# A helical minibinder against a RelE/StbE family toxin

The binder covered a mostly helical surface of its target, made up of a cluster of arginines, a turn with exposed nonpolar side chains, and a run of acidic residues. The target was an mRNA interferase toxin of the RelE/StbE family, from a type II toxin-antitoxin system in Erwiniaceae, and the 67-residue minibinder met it with two helices.

Target sequence: MTLIWTEPARDDRRAIREYIALDNPVAAVELDEQLSARASQLIEQPESGRPGRVAGTRELVVHRHYVIIYEVVAATVYILRVLHTSRRWP

Starting binder: LKRPKQSIRDSLQALDELRNRVKRVLGDSEEGRRIVSAINKILNRLLDILDDVQDEEFMLKKELGIN

The predicted pose of the binder on its target:
Amino acid sequence: MTLIWTEPARDDRRAIREYIALDNPVAAVELDEQLSARASQLIEQPESGRPGRVAGTRELVVHRHYVIIYEVVAATVYILRVLHTSRRWP
Amino acid sequence: LKRPKQSIRDSLQALDELRNRVKRVLGDSEEGRRIVSAINKILNRLLDILDDVQDEEFMLKKELGIN
Repeated sequence: MTLIWTEPARDDRRAIREYIALDNPVAAVELDEQLSARASQLIEQPESGRPGRVAGTRELVVHRHYVIIYEVVAATVYILRVLHTSRRWP
Repeated sequence: LKRPKQSIRDSLQALDELRNRVKRVLGDSEEGRRIVSAINKILNRLLDILDDVQDEEFMLKKELGIN
């Protein structure tokens, strides 16, 4: 089982870090580390997230207010997006 | 001798403290805003570097078979 961060998901991570760092750069790093660690757990447990609102996707809640949107295709977990839970999805 | 990730974290903390001091001393002045903008750019570059360091560690551990 392999984990791949898609370009949109990497862009989402960067935007989240930059936004939080305007107020608290240490907190920005801590959240980003939690996002990375939670996504990596999907290698061992790809079913950890709930079925997503978009068919074929799954959603893993990280730290109260963030959700990882991912899909499992063959032996690979693709991280599609990282969104704040108040944001619309799709 | 600090590890690279901890050194980056210490630098983020120091820049945050400097940014807060600039805001207190210079307030909403044009000079204050310019300095804060420059600090924000440096913070964002350090965050990118930290991300790159973490990616290199992950790839290296994967190639060496270390969990």

All structures and outcomes here were computed by a prediction model, with nothing measured in an assay. Each trial made one or two swaps in the parent, meaning the best design up to that point.

## The arginine cluster and the turn around target Pro25

In the first trial, D51E scored about level with the parent. Asp51, on binder helix 2, had formed a salt bridge with target Arg13 while lying near the like charge of target Asp32. Glutamate kept the charge and added one methylene of reach, but the variant could not be placed reliably on the target. The swap was not kept.

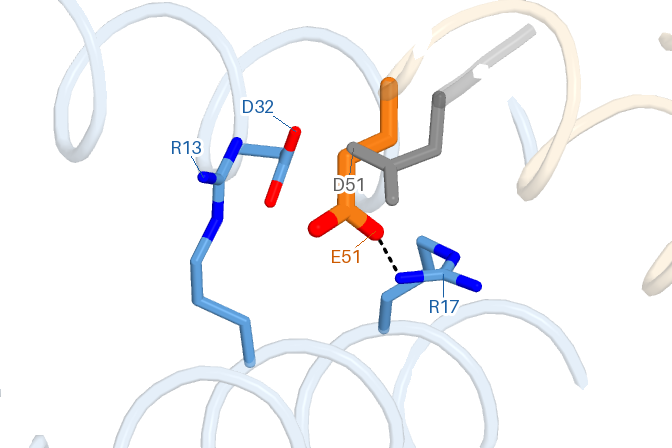
D51E beside target Arg13, Arg17 and Asp32, with the old side chain in gray, the new one in orange and target residues in blue. Here and below, any dashes link polar atoms that lie close in one sampled model; the discussion ignores those that don't recur across predictions.

L12F and R19F, made together on helix 1, were predicted to bind worse. Binder Leu12 had rested on target Pro25, while binder Arg19 had hydrogen bonded to the backbone of target Ala21 and Leu22 and leaned against Leu22. Phenylalanine cannot donate such bonds, but with two swaps and an uncertain complex, this trial could not assign the loss to either.

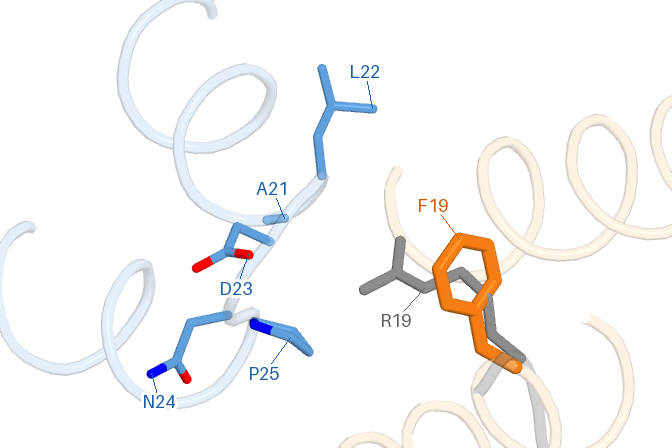
R19F, with the variant overlaid on the parent's pose, near target Ala21, Leu22 and Pro25.

L50S, on helix 2, scored below the parent. Binder Leu50 had lain against target Val29, a nonpolar contact that a small, polar serine would be expected to weaken. No dependable arrangement of the variant was available to check that.

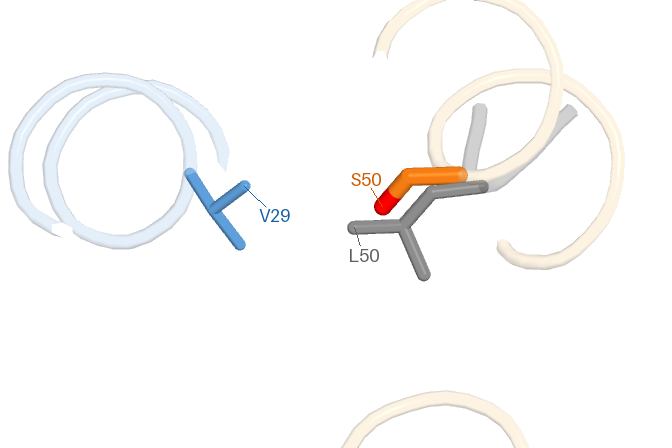
L50S opposite target Val29.

Pairing R19A with D48R weakened the predicted binding. Alanine removed the group that had bonded to the target backbone. Binder Asp48 had formed salt bridges with target Arg14 and Arg17, so an arginine there probably faced repulsion, despite the nearby target Glu18. The new contacts were unresolved, and either swap could have been responsible.

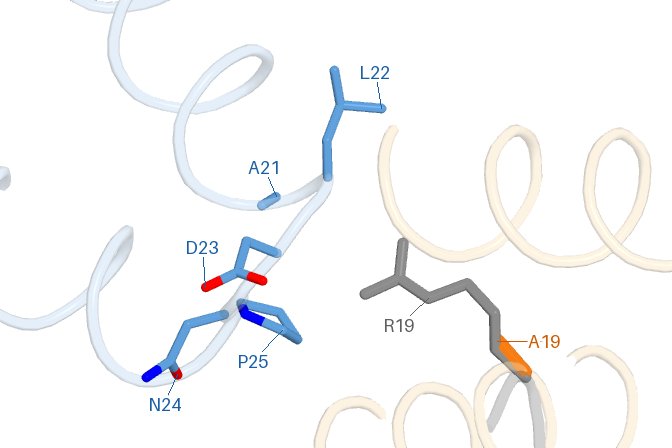
R19A, with the variant superimposed on the parent's pose, beside target Ala21 through Pro25.

R19V alone also scored lower. Valine offered a nonpolar surface for target Leu22 but lacked arginine's length and hydrogen bond donors. The model settled on no clear complex, so loss of the backbone bonds was only a likely explanation.

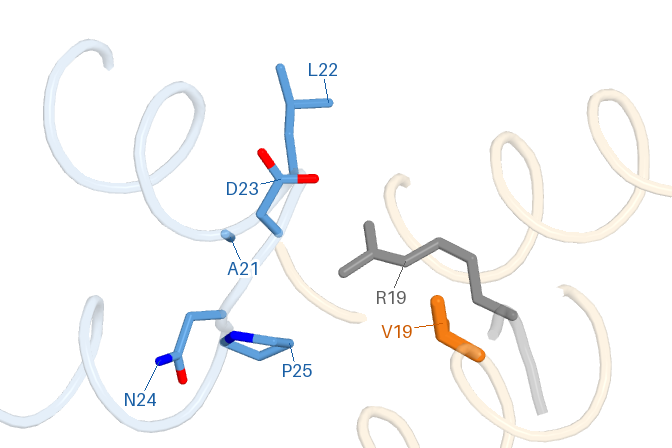
R19V next to target Ala21, Leu22, Asp23, Asn24 and Pro25.

P4I with K62H made no real difference. Neither binder Pro4 on helix 1 nor Lys62 on helix 2 had touched the target consistently in this parent, so there may have been little to lose. The variant's placement was uncertain, and neither swap was retained.

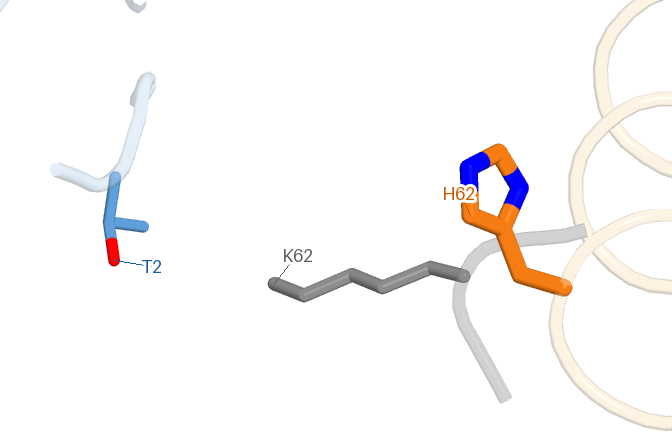
K62H near target Thr2.

With L12V, the design was predicted to bind worse. Valine is nonpolar but shorter than leucine, and may have fallen short of target Pro25, although no trustworthy structure confirmed this. The larger phenylalanine had also been part of a lower-scoring variant, which was compatible with a preference for leucine's size.

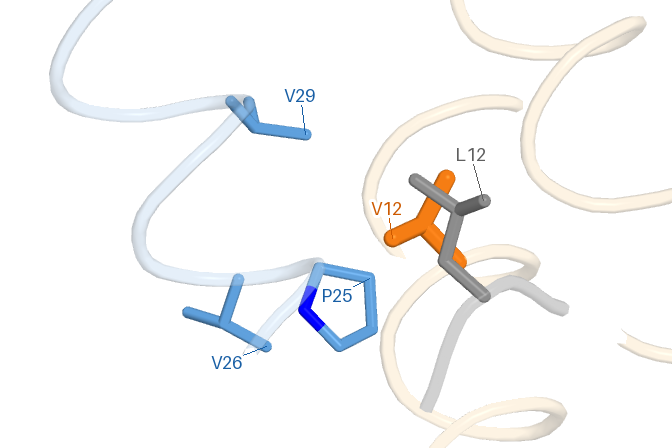
L12V facing target Pro25, Val26 and Val29.

R19F, now by itself, came in below the parent, again without a well-defined complex. This swap was therefore harmful even without L12F. Every variant lacking binder Arg19 had scored lower, suggesting that the backbone carbonyls of target Ala21 and Leu22 called for a long hydrogen bond donor. The starting design remained the parent.

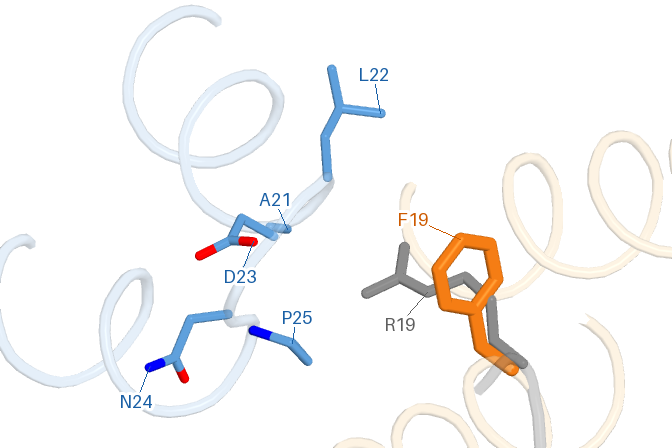
The single R19F variant laid over the parent's pose, beside target Ala21 through Pro25.

## Helix 2 along the target's nonpolar patch

L43I scored above the parent and was carried forward. Binder residue 43 sat against target Pro25 both before and after, so the contacts did not explain the gain. Isoleucine branches closer to the backbone than leucine, and may have fitted better between the proline ring and the binder's own core.

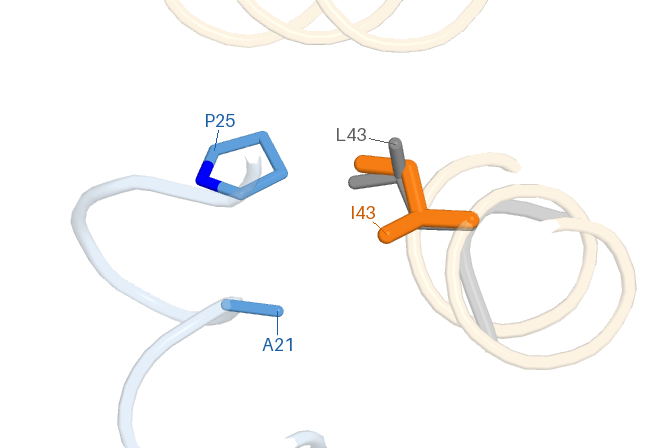
L43I beside target Ala21 and Pro25.

On this new parent, L50S was again predicted to bind worse. Binder Ser50 only grazed target Val29, where leucine had made firm contact. Binder Gln54 traded its hydrogen bond to target Glu33 for simple packing, and binder Phe58 came to rest on target Ile43. The added contacts apparently did not offset the losses in this background.

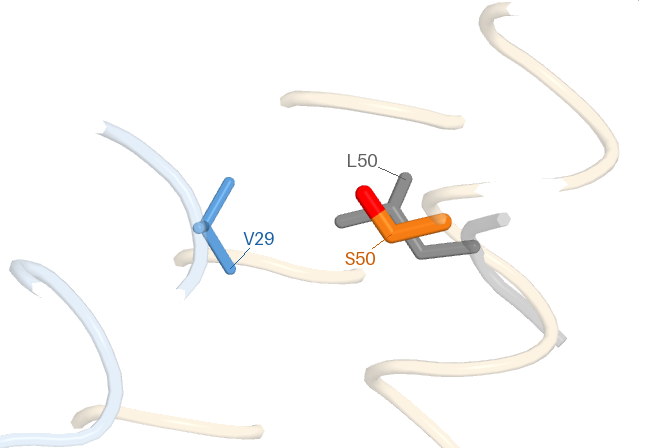
L50S and target Val29.

D51E, tried on the same parent, scored below it. Binder Asp51 had here packed and paired with target Arg17. Glu51 bridged to both Arg13 and Arg17 and lay against Arg13, but it stayed close to target Asp32, and binder Asp48 lost its salt bridge to target Arg14. The longer acid seemed to gain one charge pair at the cost of another, with the repulsion unrelieved.

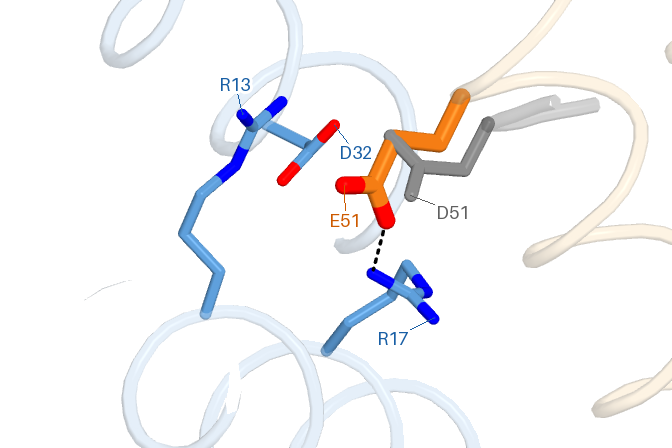
D51E among target Arg13, Arg17 and Asp32.

L50S combined with E56L scored far above the parent, and both swaps were kept. Ser50 only brushed target Val29 and Glu33, and binder Gln54 lost its hydrogen bond to Glu33. However, binder Arg9 and Leu12 now closed onto Val29, and binder Leu47 reached target Ala28.

Since L50S alone had scored lower on this parent, the difference lay in adding E56L, though no trial showed whether E56L would help without Ser50. Position 56 made no persistent target contact as either residue, so its effect was presumably indirect. Leucine favors helices and carries no charge, and it may have steadied the binder or altered how its helices sat.

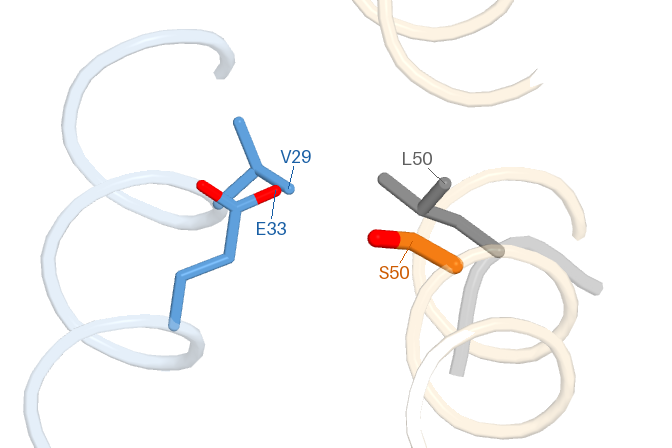
L50S, from the pair with E56L, near target Val29 and Glu33.

## Helix 2 from the edge of the site to the charged center

F58S left the score essentially unchanged and was not adopted. Binder Phe58 had lain on target Ile43, whereas serine made no lasting contact. That peripheral nonpolar contact appeared to contribute little in this parent.

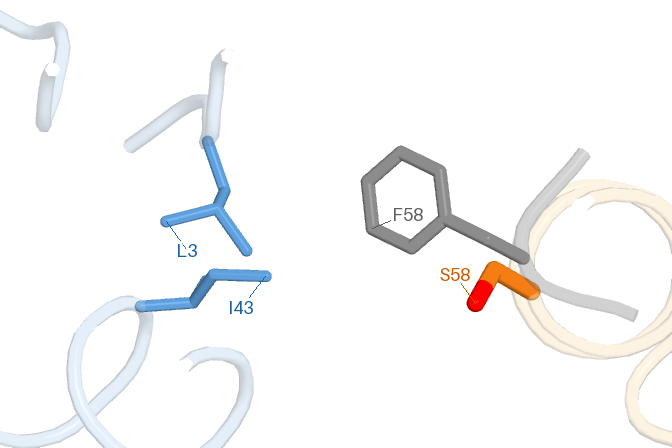
F58S near target Leu3 and Ile43.

D51E, made in the parent carrying Ile43, Ser50 and Leu56, was predicted to bind better and became the new parent. Binder Asp51 had already bridged to target Arg10, Arg13 and Arg17, but lay near target Asp32. Glu51 kept those bridges and the packing on Arg17, added packing on Arg13, and was clear of Asp32. Binder Gln54 also gained contact with target Ser36, and binder Phe58 with target Leu3 and Ser40.

The same swap had thus been neutral, harmful and helpful in different parents. The extra length probably paid off only where it let the acid escape Asp32 without disrupting neighboring salt bridges.

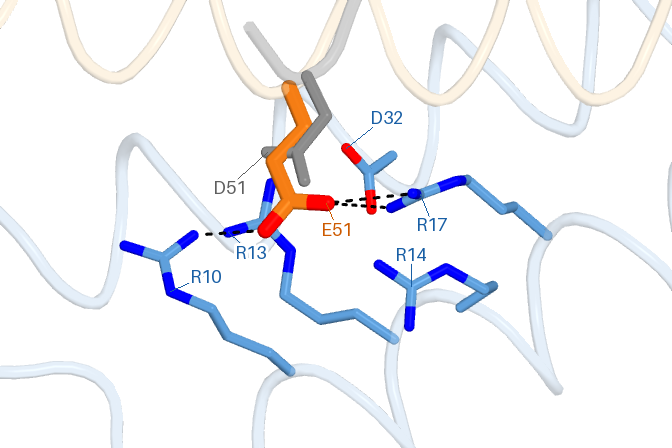
D51E with target Arg10, Arg13, Arg14, Arg17 and Asp32.

E51R scored far below the parent. The salt bridges at position 51 vanished, and binder Arg51 sat near the like charges of target Arg14 and Arg17. Binder Leu12 also came away from target Val29, and binder Leu47 from Ala28 and Val29, suggesting that repulsion at the cluster disturbed the nonpolar patch too.

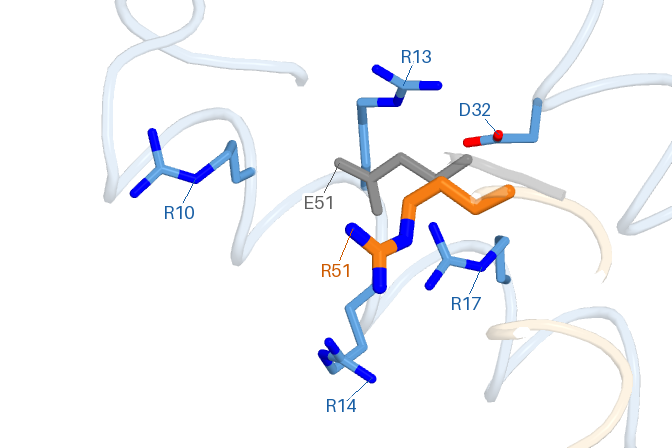
E51R amid target Arg10, Arg13, Arg14, Arg17 and Asp32.

Q54M was predicted to bind about as well as the parent. Binder Gln54 had hydrogen bonded to target Asp32 and Ser36 and rested against Glu33 and Ser36. Methionine gave up the bonds but lay along all of these residues, apparently an even exchange. Glutamine stayed.

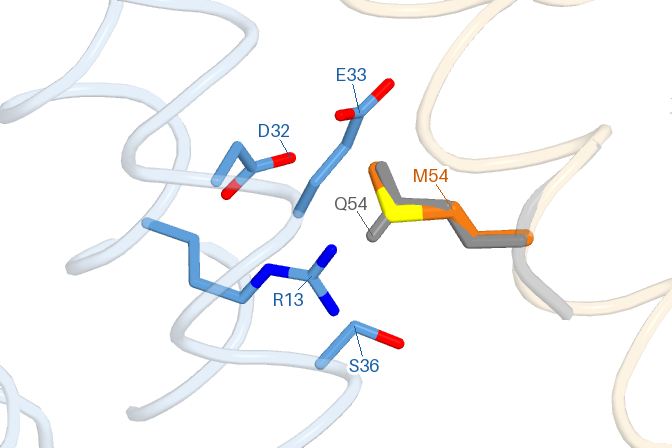
Q54M beside target Arg13, Asp32, Glu33 and Ser36.

D48E scored on a par with the parent. Binder Glu48 preserved the salt bridges to target Arg14 and Arg17 and added packing against Arg14, but approached the negative charge of target Glu18. These effects may have cancelled, and aspartate was retained.

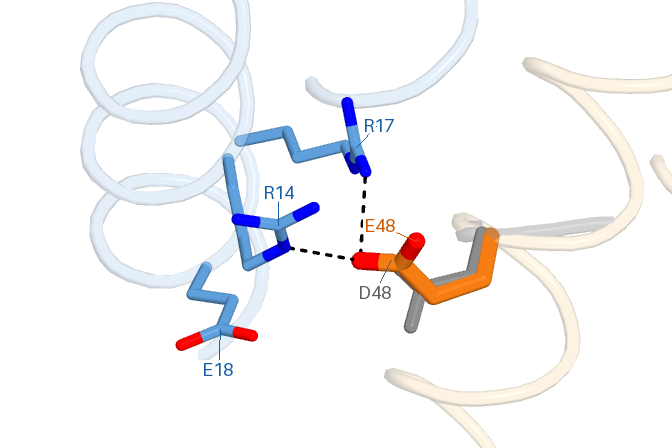
D48E next to target Arg14, Arg17 and Glu18.

## The whole interface

The best design carried L43I, L50S, D51E and E56L. It scored far above the start, and its interface was predicted with confidence.

Best design: LKRPKQSIRDSLQALDELRNRVKRVLGDSEEGRRIVSAINKIINRLLDISEDVQDLEFMLKKELGIN

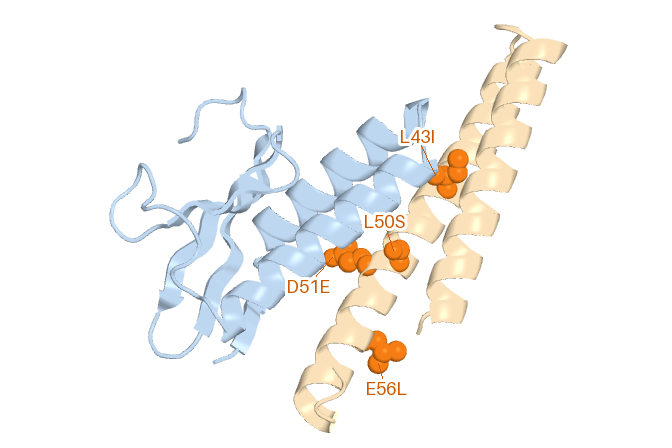
The final complex, with the target in pale blue, the binder in pale orange and side chains that differ from the start as orange spheres.

The predictions favored acidic side chains facing the target's arginines: binder Asp48 against Arg14 and Arg17, and Glu51 against Arg10, Arg13 and Arg17. Either acid served at position 48, while the preferred length at 51 depended on the surrounding design. Binder Asp55 also paired with target Arg10, and binder Arg9 with target Glu30 and Glu33, although neither was varied.

Over target Pro25, Ala28 and Val29, the favored design placed medium-sized aliphatic side chains, namely binder Leu12, Ile43 and the unvaried Leu47. Beside them, binder Arg19 supplied a long donor for the backbone of target Ala21 and Leu22. Serine at binder position 50 was favored only alongside Leu56, whereas position 54 tolerated methionine and position 58 serine. The predictions argued against positive charge facing the arginine cluster, a nonpolar residue at 19, a shorter side chain at 12, and trimming Leu50 to serine on its own.